Mutating a minibinder against a bacterial N-acetyltransferase

The target was an N-acetyltransferase from Hyphomicrobiales, possibly one domain of a larger protein. The binding site combined a helical stretch with neighbouring loops and strand edges, mixing charged and nonpolar side chains.

Target sequence: MHARTIHAENCHLDWLLAHDRHAPEQWIRRCLSLGEYIIAELEGEPAGLLRFSWFWGTIPFMDLIMVLPDRRRSGIGTALFRHWEAAMRDAGATLLMTSSQADEAEPQAWHRRNGFRDAGSVSFGHLQPVAEVFLVKDLR

Starting binder, 79 residues: MRYRPFFSPRARRLARAILRDLRRALKKNPAVESVEFSEGQFAVRMKRSARGVDPERKRAAYRLIREMQREFDRFAARQ

At the start, the binder's second helix lay against target Asp14 to Glu25, while its strands and their connecting loop met target Leu68 to Arg72. Each step mutated the working design, meaning the best one so far. All structures and binding effects described here came from computer prediction, not from laboratory experiments.

1. Mutating Phe42 to Leu and Gln69 to Tyr gave much lower predicted affinity. Binder Gln69, in the second helix, had rested against target Arg21, while Phe42, in the second strand, only grazed target His19. The variant could not be placed reliably on the target. Tyrosine may have been too bulky beside Arg21, or leucine too small to support the binder's fold.

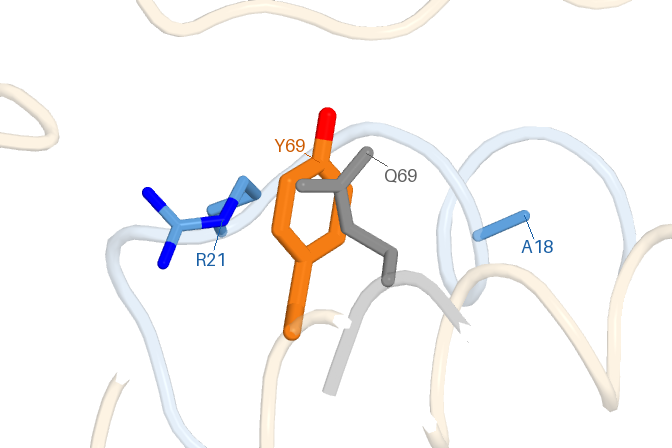
Gln69 to Tyr near target Ala18 and Arg21, with the old side chain gray, the new one orange and target residues blue. Throughout, dashed lines are the polar contacts of just the one model drawn; only those that persist from model to model count as bonds in the text.

2. With Arg2 to Ser and Met46 to Phe, predicted affinity was essentially unchanged. Serine gave up a faint contact between the binder's N-terminal loop and target Glu104. Phe46, in the second strand, packed against target Glu45 and made a backbone hydrogen bond to it, where methionine had hardly reached. The added contact brought no net benefit, and neither mutation was kept.

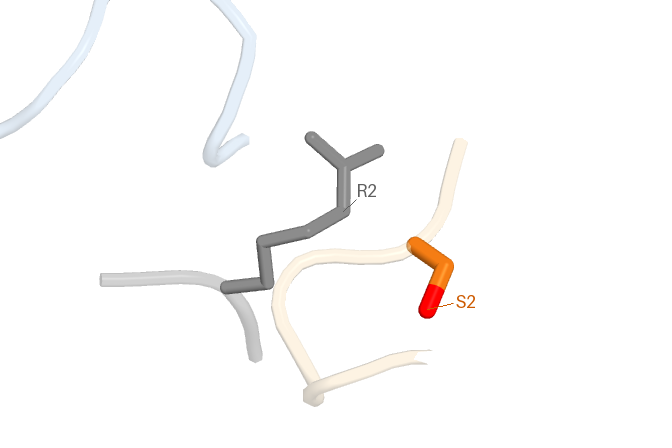
Arg2 to Ser, with the old binder overlaid on the new pose and no target residue close enough to draw.

3. Arg66 to Lys with Gln69 to Glu lowered predicted affinity sharply. In the second helix, binder Arg66 had lain across target Leu17, Ala18 and Glu25, forming a salt bridge with the last. No dependable pose remained. Lysine keeps the charge but lacks arginine's broad, flat hydrogen-bonding group, which may have mattered. Glu69 might have been expected to suit target Arg21, but charge matching was not enough for this pair.

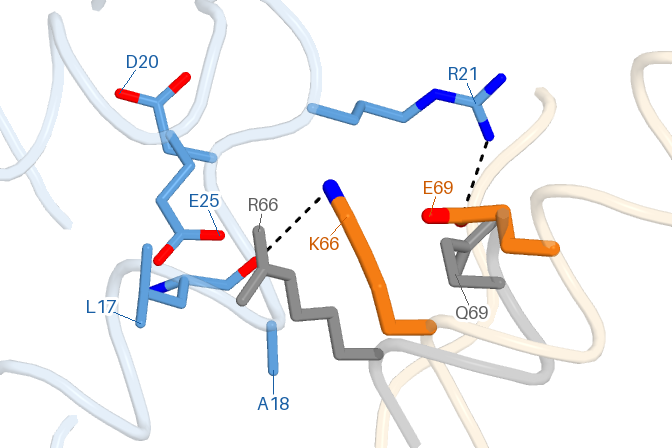
Arg66 to Lys and Gln69 to Glu, with target Leu17, Ala18, Asp20, Arg21 and Glu25.

4. After Arg48 to Leu and Asp73 to Asn, predicted affinity was far lower. Binder Asp73, in the second helix, had formed a salt bridge with target Arg21, and loop residue Arg48 had brushed target Glu43. Both mutations removed a charge facing an opposite one, a plausible reason why the binding arrangement became uncertain.

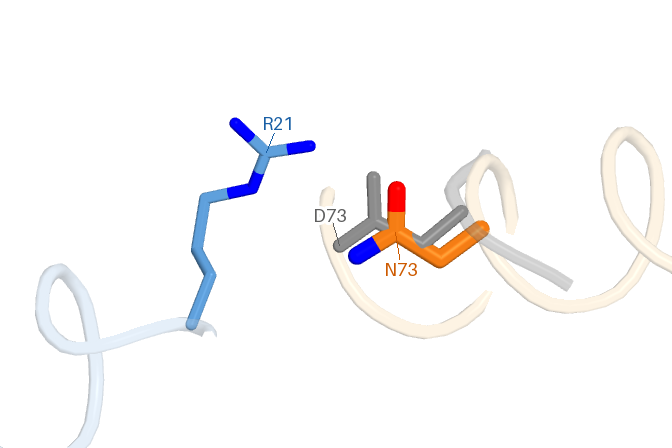
Asp73 to Asn beside target Arg21, with the variant overlaid on the earlier pose.

5. Pro5 to Asp and Met68 to Gln left predicted affinity about level. Neither binder position, one in the N-terminal loop and one in the second helix, held a steady target contact before or after. Binder Tyr3 lost its packing against target Glu106 and Pro107, suggesting that this contact contributed little. The working design stayed as it was.

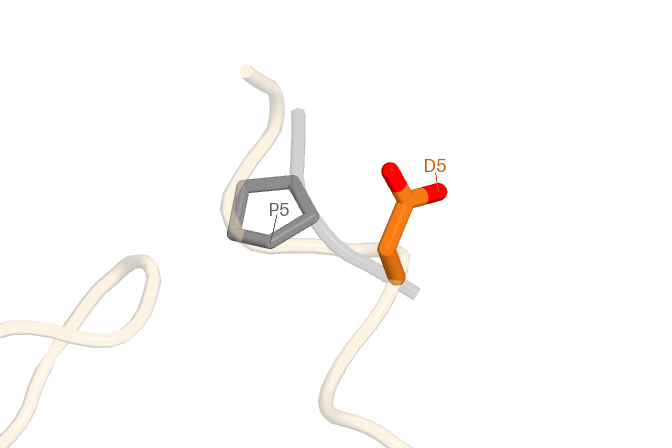
Pro5 to Asp, with the old binder overlaid on the new pose and no target residue within drawing range.

6. Predicted affinity was lower with Gln41 to Phe and Tyr62 to Trp. In the second strand, Phe41 kept glutamine's contact with target Pro69 and added Arg21 and Met66. In the second helix, Trp62 still met target Asp14 and Trp15 but lost His19. The larger rings may have fitted less comfortably, though the contacts did not clearly explain the decline.

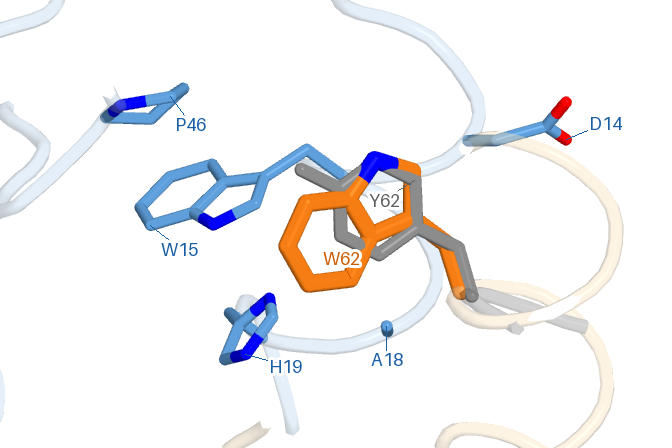
Tyr62 to Trp among target Asp14, Trp15, Ala18, His19 and Pro46.

7. Arg70 to His together with Asp73 to Tyr produced lower predicted affinity. Binder Arg70, in the second helix, had only skimmed target Glu25, whereas Asp73 had paired with target Arg21. The variant had no trustworthy pose. As in step 4, losing the carboxylate opposite Arg21 was a likely contributor.

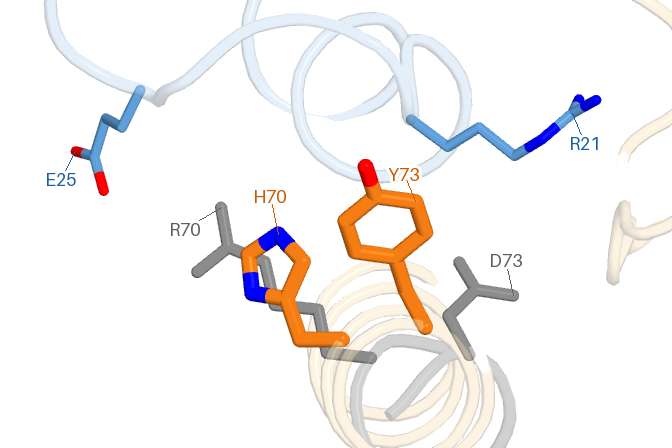
Asp73 to Tyr and Arg70 to His, with target Arg21 and Glu25.

8. Changing Gln41 to Met and Val44 to Pro lowered predicted affinity. Met41 reached target His19 and Met66 as well as Pro69, while position 44 still only grazed His19. Binder Arg63 gained contact with target Asp14, but binder Ala43 and Ile65 lost target Leu68 and Ala18, respectively. Proline lacks a backbone hydrogen-bond donor and may have distorted the second strand.

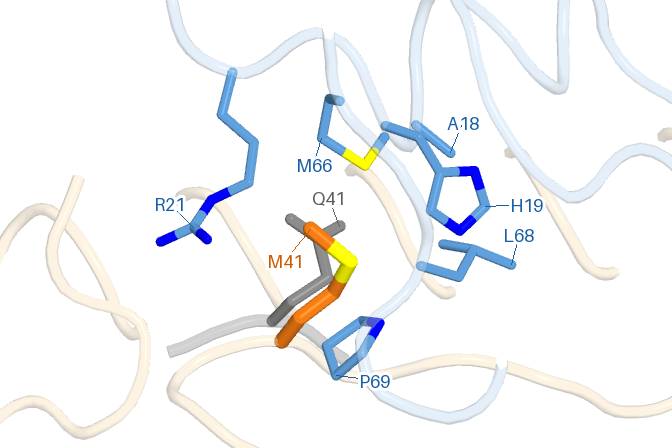
Gln41 to Met, with target Ala18, His19, Arg21, Met66, Leu68 and Pro69.

9. The pair Arg59 to Lys and Asp73 to Glu had lower predicted affinity. Binder Arg59, in the second helix, had packed against target Asp14. Both mutations preserved charge, yet the complex could no longer be modelled with confidence. Glutamate's extra carbon may have misplaced the salt bridge to target Arg21, although Lys59 could also have been responsible.

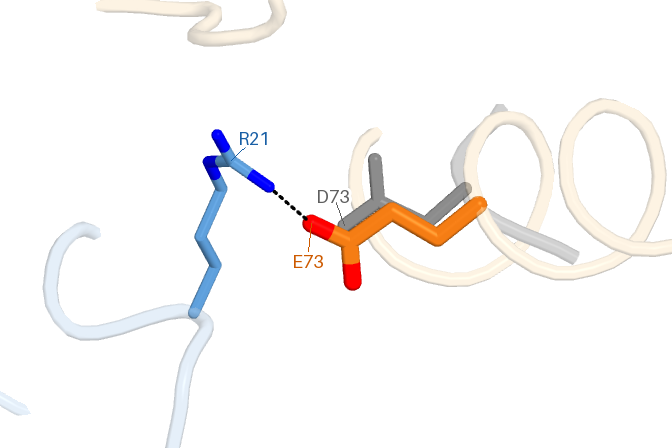
Asp73 to Glu beside target Arg21.

10. With Ser38 to Asp and Arg66 to Tyr, predicted affinity was lower. Binder Ser38, in the first strand, had touched target Pro69, a nonpolar ring that offers a charge no partner. Tyr66 could not reproduce arginine's salt bridge to target Glu25. No reliable pose emerged, consistent with step 3 in suggesting a preference for arginine at 66.

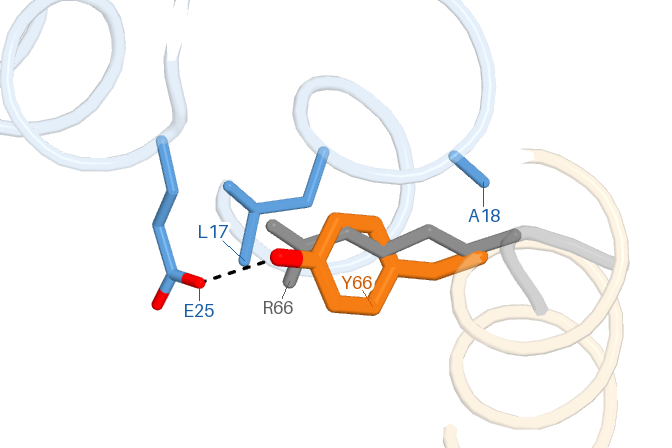
Arg66 to Tyr near target Leu17, Ala18 and Glu25.

11. Phe42 to Trp combined with Met46 to Lys gave lower predicted affinity. These second-strand residues had made only marginal contact with target His19 and Glu45, respectively. Lysine offered a charge complementary to Glu45, but the variant found no convincing pose. Such light contacts explained little, so a disturbance within the binder was possible.

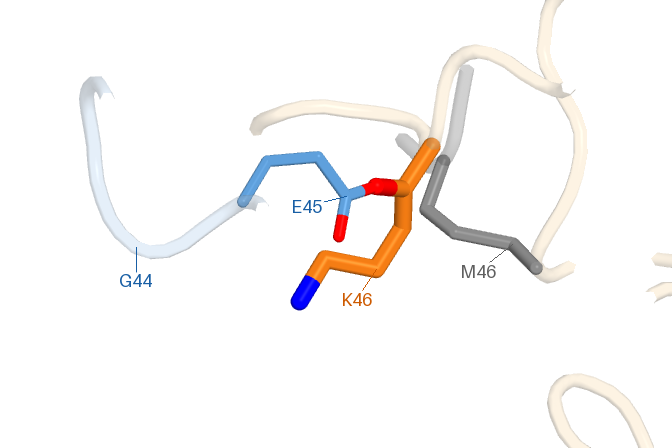
Met46 to Lys beside target Gly44 and Glu45.

12. Mutating Gln41 to Met and Ala43 to Trp gave higher predicted affinity. Binder Ala43 had touched only target Leu68, whereas tryptophan spread across Leu68, Pro69 and Asp70, its broad ring apparently suiting this partly nonpolar loop. Met41 exchanged target Pro69 for His19 and Met66. Binder Tyr3 lost its packing on target Glu106 and Pro107, and binder Tyr62 lost His19. Met41 had also appeared in step 8, so the outcome evidently depended on its partner, but neither mutation was tested alone. Both entered the working design.

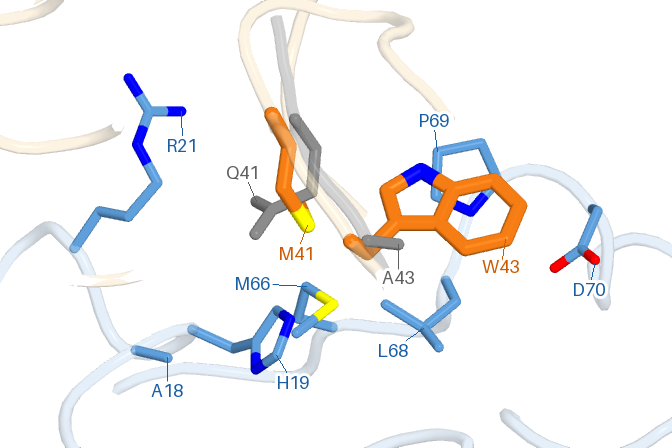
Gln41 to Met and Ala43 to Trp, with target Ala18, His19, Arg21, Met66, Leu68, Pro69 and Asp70.

13. Predicted affinity was higher with Met46 to Phe and Arg59 to Gln. Phe46 packed on target Glu45, as methionine had in the working design. Gln59 kept arginine's contact with target Asp14, and its amide hydrogen-bonded to the backbone of target Cys11. Binder Trp43 also gained a hydrogen bond to target Asp70, while Met41 lost target His19. The new hydrogen bonds may have helped, though the two mutations' shares were unresolved. Both were carried forward.

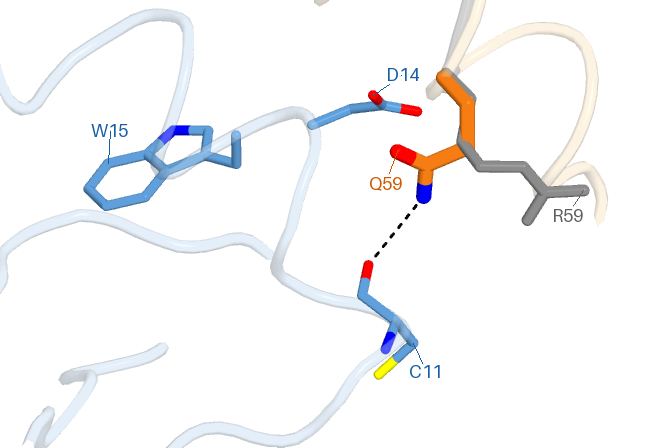
Arg59 to Gln, with target Cys11, Asp14 and Trp15.

14. Phe42 to Val with Phe46 to Ile made predicted affinity much lower. The binder lost the rings that had grazed target His19 and packed on Glu45, and its placement became unreliable. Leucine, tryptophan and valine at 42 had now all accompanied declines, suggesting that phenylalanine supported the binder's own structure.

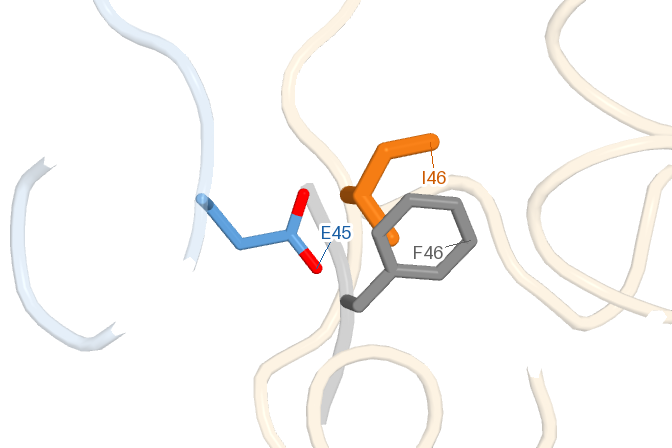
Phe46 to Ile beside target Glu45.

15. After Arg2 to Met and Tyr62 to Arg, predicted affinity was far lower. Binder Arg2 had held no steady contact, but Tyr62 had packed against target Asp14 and Trp15. No credible pose survived. Replacing that ring with a flexible, charged chain was the likelier cause, even with an acidic target residue nearby.

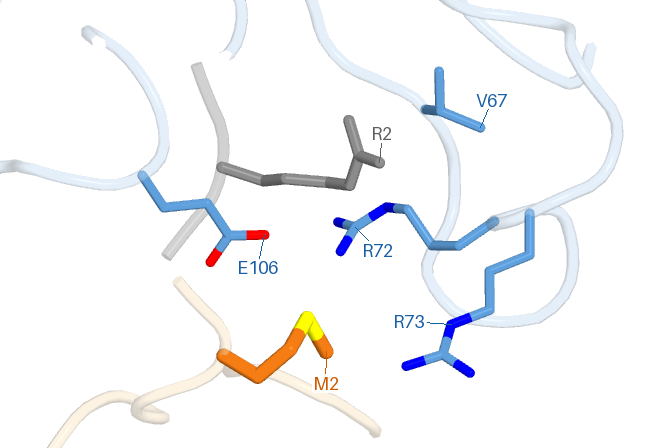
Arg2 to Met, with the variant overlaid on the earlier pose, near target Val67, Arg72, Arg73 and Glu106.

16. Arg2 to His and Tyr3 to Ala gave higher predicted affinity. Binder Tyr3 had just brushed target Glu104, and neither new residue made a steady contact, so the contacts did not explain the gain. Both mutations joined the working design.

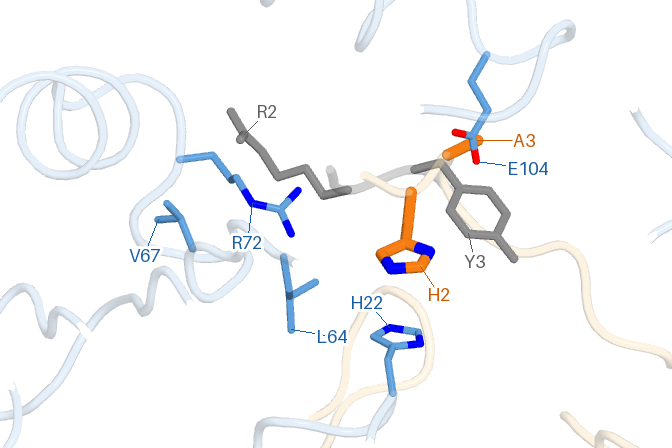
Arg2 to His and Tyr3 to Ala, with target His22, Leu64, Val67, Arg72 and Glu104.

The design from step 16 was the best overall, with a confidently modelled interface and much higher predicted affinity than the start. It carried His2, Ala3, Met41, Trp43, Phe46 and Gln59.

Final binder: MHARPFFSPRARRLARAILRDLRRALKKNPAVESVEFSEGMFWVRFKRSARGVDPERKQAAYRLIREMQREFDRFAARQ

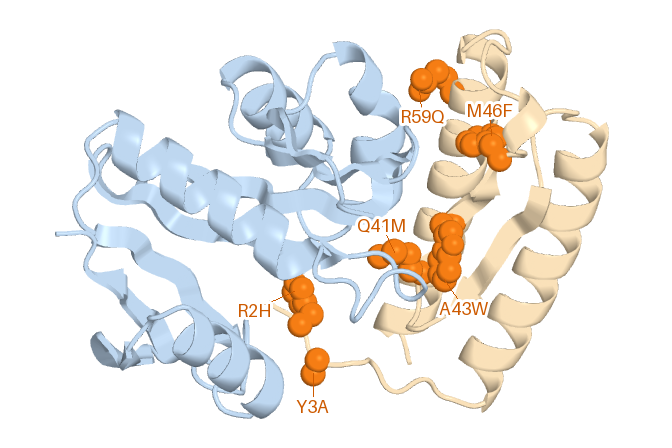
The final complex, with the target pale blue, the binder pale orange and side chains that differ from the start as orange spheres.

Because mutations came in pairs, the lessons for single positions remained inferences. Along the binder's strands, the predictions favored a large aromatic at 43, with tryptophan covering target Leu68, Pro69 and Asp70 and hydrogen-bonding to Asp70. Alongside it they favored flexible, nonpolar Met41 against target Met66, and Phe46 against target Glu45.

Along the second helix, they favored neutral, polar Gln59 by target Asp14, although its hydrogen bond to Cys11 was not evident in the final model. They also favored keeping Tyr62 against target Asp14 and Trp15, Arg66 across Leu17 and Ala18 to Glu25, and Gln69 and Asp73 at Arg21. The final model held further salt bridges from binder Glu39, Arg45, Arg48 and Arg63 to target Arg72, Asp70, Glu43 and Asp14, respectively, and a backbone hydrogen bond from binder Gly40 to target Arg21.

The predictions did not require binder positions 2 and 3 to touch the target. They argued against proline at 44 and against replacing Phe42, Tyr62, Arg66, Gln69 or Asp73, even with chemically similar side chains.